The binder covers a patch of helices, strands and loops on a dienelactone hydrolase family protein from Nostoc. It is a nanobody, with binding loops called CDR1, CDR2 and CDR3. All structures here are models, and the effects on binding are estimates that no experiment has tested.

Target sequence: MASPNSTGKVGSVGFCLGGKLAYFMAIRTDADANVSYYGVDIDKNLGEATKIQKPLILHLGENDEFVSPTAQASIQQGMKDNPLVTIYRYEGVSHGFNRVGSSAYRQEAAELARDRTLAFLKQHLGSGVKV

Starting nanobody: QVQLVESGGGLVQAGDSLRLACAASGIIFRFYAMGWFRQAPGKEREYIARIPSGGSRTYYADSVKGRYTISRDNAKNTAYLQMNSLKPEDTANYYCAASKQQFDSSDASWYDYWGQGTQVTVSS

The predicted pose of the binder on its target:
Amino acid sequence: MASPNSTGKVGSVGFCLGGKLAYFMAIRTDADANVSYYGVDIDKNLGEATKIQKPLILHLGENDEFVSPTAQASIQQGMKDNPLVTIYRYEGVSHGFNRVGSSAYRQEAAELARDRTLAFLKQHLGSGVKV
Amino acid sequence: QVQLVESGGGLVQAGDSLRLACAASGIIFRFYAMGWFRQAPGKEREYIARIPSGGSRTYYADSVKGRYTISRDNAKNTAYLQMNSLKPEDTANYYCAASKQQFDSSDASWYDYWGQGTQVTVSS
């Protein structure tokens, strides 16, 4: 899974169903940094959470209709002690809060999530690849 | 080496005001929700207030609502707790804390970093 950057490192970023796939990339592949935006069904796949072997961040919206408060609590508890996983939750936002032009878009949360994503990717992929 | 350093505590009389400050270093401050907790002798740590990283909303425990105000200055990497109308029951060691989590920050177990505390003593 090497990329053509100067470090040979690769990352994944996924939204909704792609966010679920980013979670599985952190478990099942050698992708060096993985970012999940409002990933669906992660709570239903926590049996594999102990197998997370690569850095992963999750961005979760407080009011996400597809990722319930109970689901979010399960995700947080299931990954609480894993140093490879960072979970960010966003107050007052719903599913798709990062999609510009949609009714779900929330600029403050989307910009904060983007800043966090960029800092994370720079940390894990950006040795020798700084912009 | 993340540091959270509280200041502004002291001995005051009932009815007085105090302003606590929490200076942060070693983190990207704007990425963190900030909270204040207190602990009186022989009691469990009590949640007091929280301010998310964006600073547009604030949250308070019922015991201090209307009397305390949390704020932050992201340019100075500092959070504040303004405490008005102090009562002897407010006597405690006050801790600031930082969390990556923006919503569930009232539970102490979700805070990643803690200050060493500053003592506030309110005499009657």
């Amino acid at each position: 899974m090497a990329s053509p950057n100067s470090t040979g490192k690769v990352g994944s970023v996924g939204f909704c169903l792609g966010g679920k796939l980013a979670y599985f990339m952190a478990i099942r592949t050698d992708a060096d940094a993985n970012v999940s935006y409002y990933g669906v069904d992660i709570d239903k796949n926590l049996g594999e959470a102990t197998k997370i072997q690569k850095p992963l961040i999750l961005h979760l919206g407080e009011n996400d209709e597809f990722v319930s408060p109970t689901a979010q609590a399960s995700i947080q508890q299931g990954m609480k002690d894993n140093p490879l996983v960072t979970i960010y939750r966003y107050e007052g936002v719903s599913h798709g809060f990062n999609r510009v032009g949609s009714s779900a878009y929330r600029q403050e949360a989307a910009e904060l999530a983007r800043d966090r994503t960029l800092a994370f990717l720079k940390q894990h992929l950006g040795s020798g690849v700084k912009v | 080496q993340v540091q959270l350093v509280e200041s502004g505590g002291g001995l005051v009389q009932a009815g007085d005001s105090l302003r606590l400050a929490c200076a942060a270093s070693g983190i990207i401050f704007r990425f963190y929700a900030m909270g204040w907790f207190r602990q009186a002798p022989g009691k469990e740590r009590e949640y007091i207030a929280r301010i998310p990283s964006g600073g547009s909303r604030t949250y308070y425990a019922d015991s201090v609502k209307g009397r305390y105000t949390i704020s932050r200055d992201n340019a100075k990497n500092t959070a504040y707790l303004q405490m008005n109308s102090l009562k002897p029951e407010d006597t405690a060691n006050y801790y600031c804390a930082a969390s990556k989590q923006q919503f569930d920050s009232s539970d102490a177990s979700w805070y990643d970093y803690w200050g060493q505390g500053t003592q506030v003593t309110v005499s009657s």

Numbering runs sequentially along each chain and follows no antibody scheme. Every swap is in the binder, and each variant is built on and compared with the reference, the best design so far.

What does Q102->S do in CDR3? The starting design has no reliable pose, so Q102 has no contacts to assign. Predicted binding is improved, and the variant becomes the reference. S102 hydrogen-bonds to the backbone of target R89. A short polar side chain probably fits close to this strand more easily than glutamine.

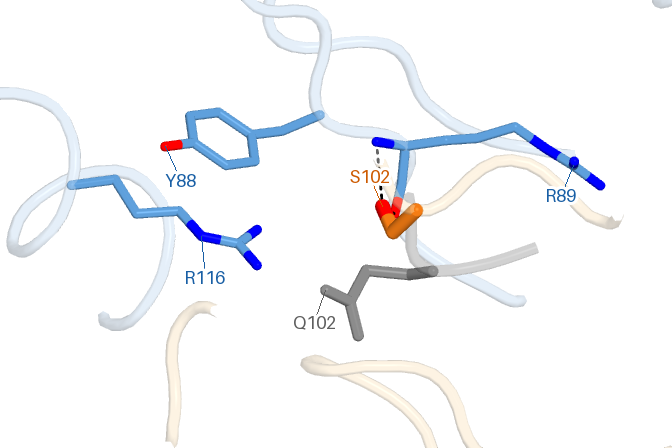
Q102->S is shown with the old side chain in gray, the new one in orange, and target Y88, R89 and R116 in blue. In every panel, a dashed line is a polar contact in that particular model; the text counts only contacts that most of the models share.

How does D104->M fare, at a CDR3 position that only grazes target R89? It ranks lower and is dropped. The model no longer places the binder with confidence. So faint a contact explains little, though aspartate may help the loop hold its shape.

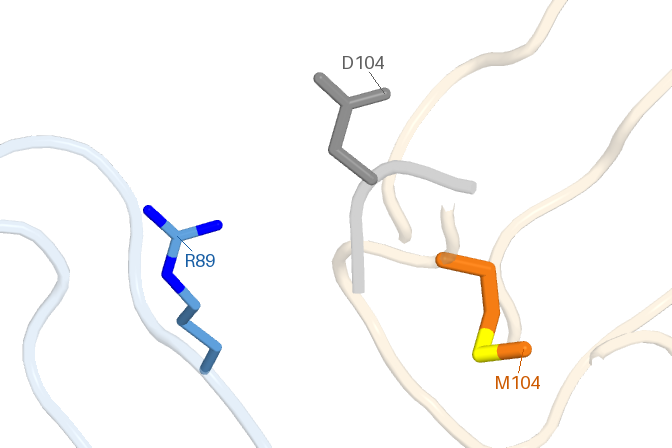
D104->M appears beside target R89.

What follows from R57->N/S102->L? In CDR2, R57 forms a salt bridge with target E62 and rests against E91, while S102 bonds to the target's R89 backbone. Predicted binding is sharply reduced, so the reference stays. No dependable pose remains. Asparagine lacks the positive charge and leucine lacks the hydroxyl, and either loss could be responsible.

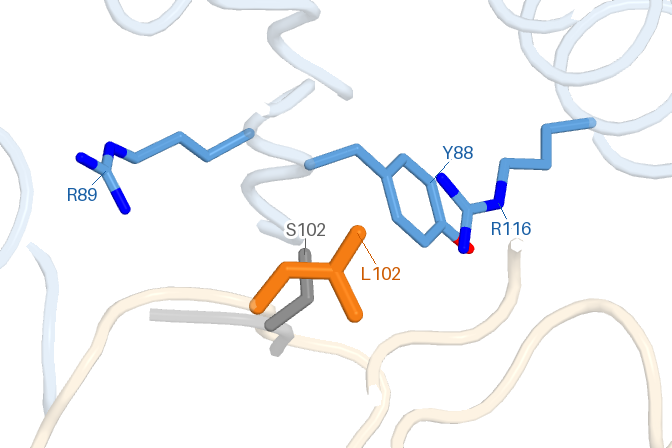
S102->L is drawn with target Y88, R89 and R116.

Where does R30->K/F103->E land? R30 in CDR1 lies against target D115 in a salt bridge, and F103 in CDR3 contacts target Q76, I87 and R89. The variant ranks far lower and is discarded. Its placement is uncertain. Putting a charge where a ring was packed seems the harsher change, but lysine may also pair differently from arginine, and neither swap is tested alone.

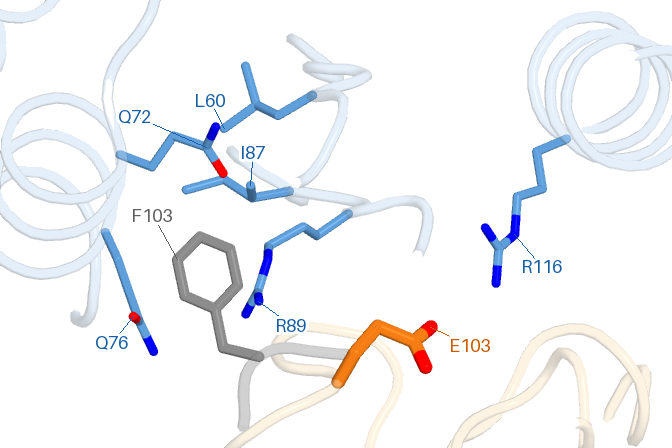
F103->E is laid onto the earlier design's pose, among target residues including Q76, I87 and R89.

What happens with D107->S, where the CDR3 aspartate forms a salt bridge with target K80? Predicted binding is greatly reduced, and D107 stays. The variant has no convincing pose. Serine cannot supply the negative charge, which suggests that this particular reference relies on the charge pair to hold CDR3 in place.

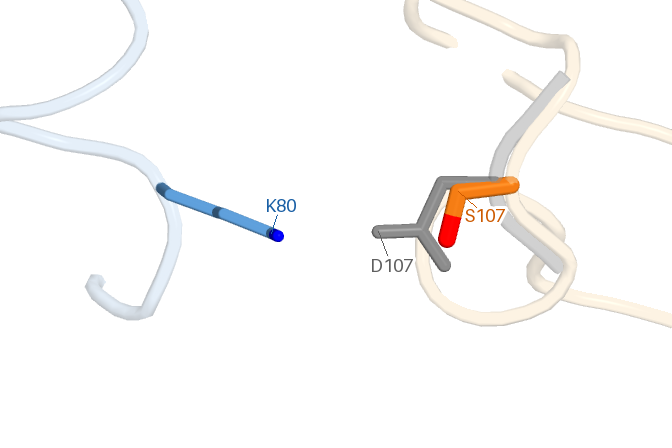
D107->S is laid onto the earlier design's pose beside target K80.

How does R30->K/S102->F compare? The old residues provide the salt bridge to target D115 and the hydrogen bond to the target's R89 backbone. This pair ranks lower and is set aside. Its contacts cannot be read reliably. Glutamine, leucine and phenylalanine at binder position 102 all accompany uncertain poses, which fits a preference for small, polar serine, although R30->K may contribute here.

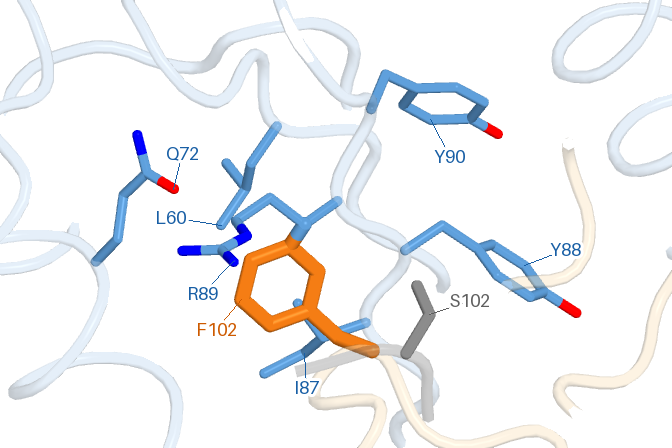
S102->F is shown among target L60, Q72 and I87 through Y90.

What comes of G54->L, at a CDR2 glycine that just brushes target L112? Predicted binding is improved, and the swap joins S102 in the reference. L54 settles against target A109 and L112, and binder S56 gains a hydrogen bond to target E91. Leucine likely covers a nonpolar helix surface that glycine leaves open, and may steady the neighboring loop residues as well.

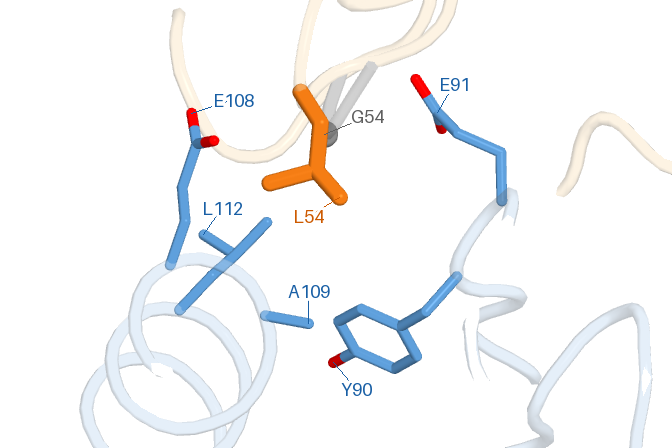
G54->L appears with target Y90, E91, E108, A109 and L112.

What is the effect of S56->N/F103->Y? S56 hydrogen-bonds to target E91, and F103 now sits against target L60, Q72, Q76, I87 and R89. Predicted binding is essentially unchanged, so neither swap is kept. N56 only skims E91. Y103 retains Q72, Q76 and R89 and adds target A73, but leaves L60 and I87, while binder L54 reaches target Y90. The gains and losses may cancel.

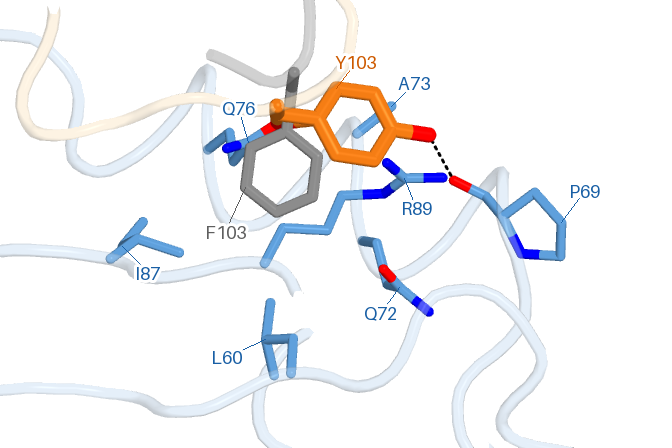
F103->Y is drawn with target residues including L60, Q72, A73, Q76 and R89.

How does the design respond to D104->P, with the aspartate now lightly touching target Q76? It ranks lower, and D104 is retained. Proline makes the same faint contact, but binder R30, K100 and F103 lose their packing against target D115, T86 and L60, respectively. Since methionine also does worse here, aspartate plausibly supports a loop shape that positions other residues.

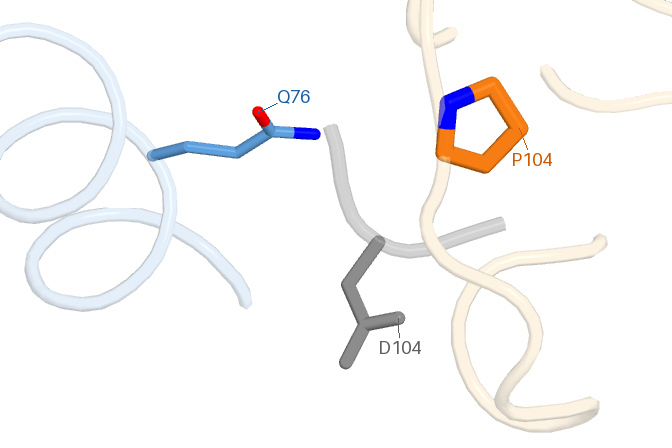
D104->P is shown near target Q76, with the old binder laid onto the new pose.

What does F31->R do in CDR1? F31 lies across target L112, D115, R116 and A119, and its backbone hydrogen-bonds to R116. The variant ranks far lower and is not kept. The model finds no trustworthy placement. The likely cost is twofold: a flat, nonpolar ring leaves the helix, and a positive charge arrives near target R116.

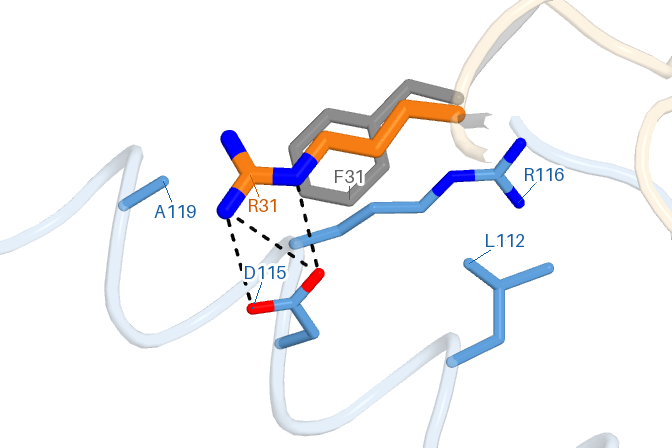
F31->R appears with target L112, D115, R116 and A119.

Where does S109->R leave the design, given that this CDR3 serine hydrogen-bonds to target K80? Predicted binding is about the same, and the reference stands. R109 finds no lasting target contact, and binder S56 loses a hydrogen bond to target E91. Both bonds appear dispensable here, perhaps because water can satisfy the same polar groups.

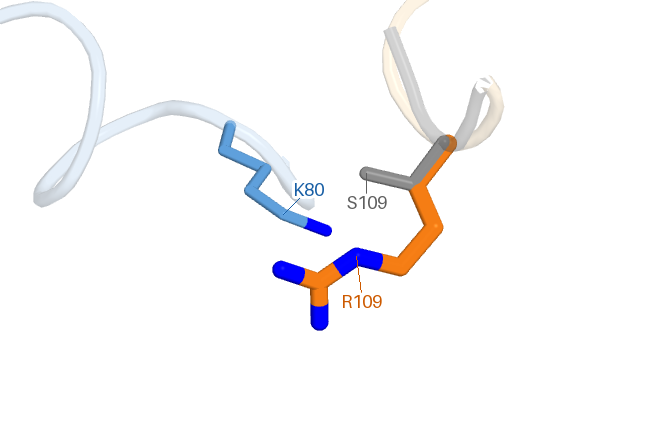
S109->R is drawn beside target K80.

What about G55->L, at a CDR2 glycine with no stable target contact? Predicted binding is reduced, so glycine remains. L55 finds no steady partner either, although binder L54 gains contact with target Y90. The contacts do not explain the drop, but the loop may need glycine's backbone freedom.

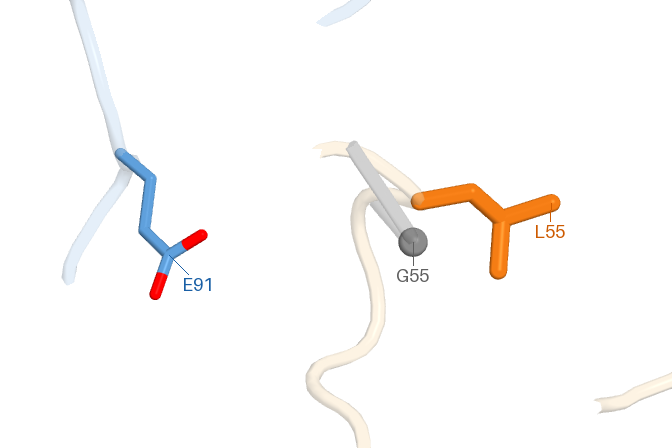
G55->L is shown with target E91.

How does S53->A/F103->W fare? S53 in CDR2 hydrogen-bonds to target R116, and F103 contacts target L60, Q72, Q76, I87 and R89. The variant ranks higher, and both swaps enter the reference. A53 only brushes target L112 and R116, and W103 keeps the old ring's partners except I87. Binder L54 gains target Y90, while binder S109 loses its bond to target K80. The broader ring may fill its site better, or alanine may let CDR2 settle differently, but the two effects cannot be separated.

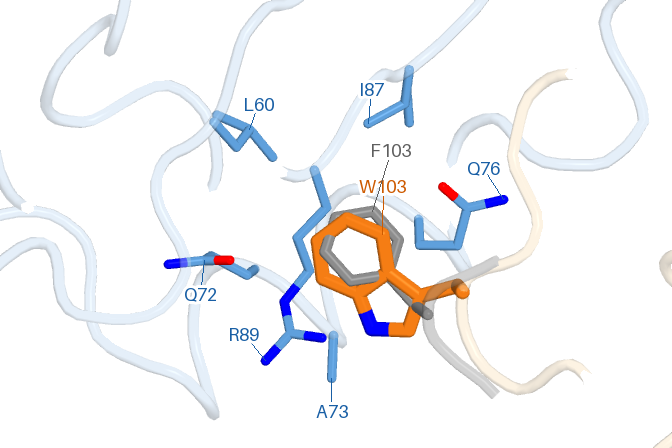
F103->W appears among target L60, Q72, A73, Q76, I87 and R89.

What results from A33->E/D107->S? In this reference, neither A33 in CDR1 nor D107 keeps a steady hold on the target. Predicted binding is effectively unchanged, and the pair is left out. Neither new residue makes a lasting contact. D107->S is costly in the earlier reference, where it removes a salt bridge to target K80, but here that bridge is already absent. This probably explains the difference, though compensation by E33 is not excluded.

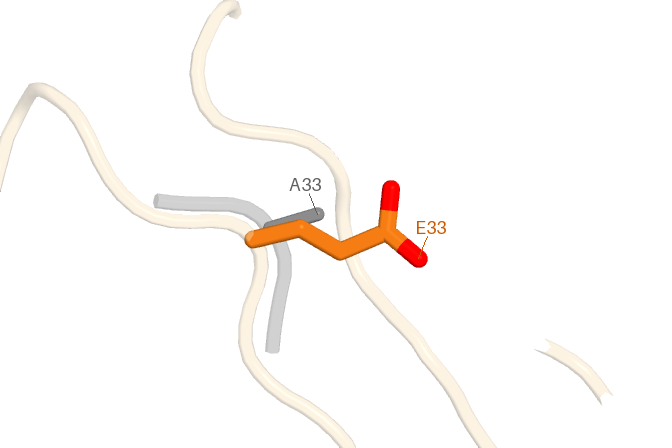
A33->E is shown with no target residue close enough to draw.

What does Q101->G change, where the CDR3 glutamine hydrogen-bonds to the backbone of target I87? The variant ranks about level with the reference, which keeps Q101. Glycine makes only glancing contact with target T86, I87 and Y88. The glutamine's bond may add little overall, since fixing a long, flexible side chain carries its own cost.

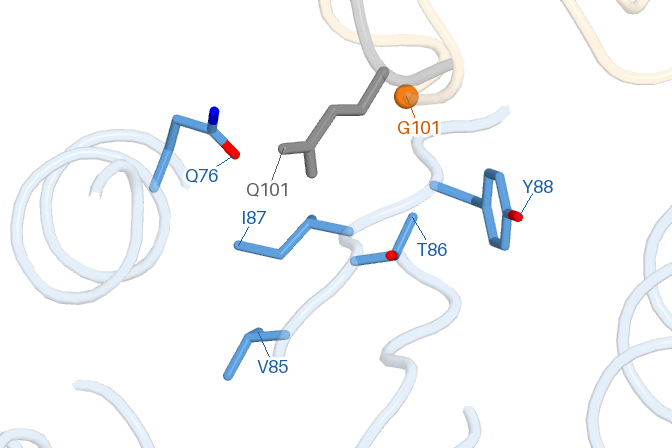
Q101->G is drawn with target Q76 and V85 through Y88.

How does P52->I/R57->I compare? Both CDR2 residues lean on target E91, and R57 also forms the salt bridge to target E62. Predicted binding is reduced, and the reference holds. Both isoleucines still touch E91, but the bridge is gone. Binder L54 also loses its packing against target Y90 and E91, and the backbone of binder S56 loses its bond to E91. Lost charge would fit both variants that replace R57, though each has a second swap, and removing proline may reshape this loop.

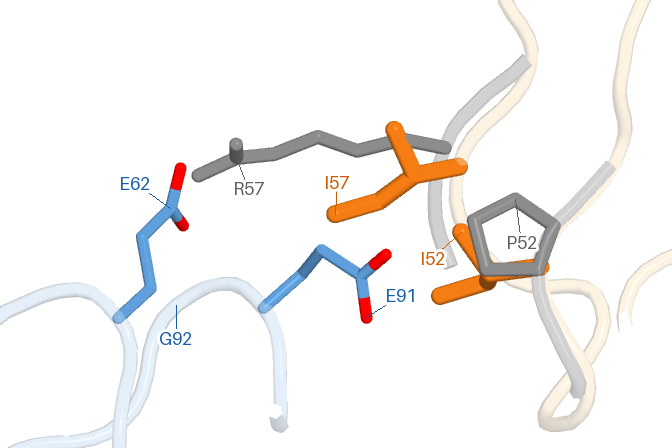
P52->I/R57->I appears with target E62, E91 and G92.

The best design overall carries S53->A/G54->L/Q102->S/F103->W. It ranks far higher than the start, and its predicted interface is moderately confident.

Final nanobody: QVQLVESGGGLVQAGDSLRLACAASGIIFRFYAMGWFRQAPGKEREYIARIPALGSRTYYADSVKGRYTISRDNAKNTAYLQMNSLKPEDTANYYCAASKQSWDSSDASWYDYWGQGTQVTVSS

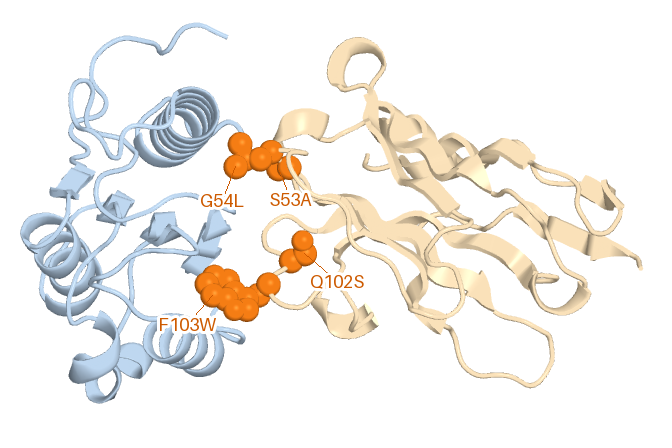
The whole final complex shows the target in pale blue and the binder in pale orange, with side chains that differ from the start as orange spheres.

Against this target, the predictions favor nonpolar packing bordered by well-placed polar groups. Binder F31 supplies an aromatic ring for the target helix from L112 to A119, and binder L54 supplies an aliphatic side chain for target Y90, A109 and L112. Binder position 103 suits an aromatic ring against target L60, Q72, Q76 and R89, with tryptophan ranking best in company with binder A53. Position 102 favors a small polar residue, with serine reaching the target's R89 backbone when first introduced. The favored designs also keep binder R30 and R57 opposite target D115 and E62, although the evidence for those arginines comes from paired swaps.

The predictions argue against charged replacements for the binder's rings at 31 and probably 103, against bulk at 102, and against the replacements tried for G55 and D104, even though those residues hardly meet the target. Binder positions 101 and 109 look more tolerant, while the acid at 107 appears worth preserving when the modeled pose pairs it with target K80.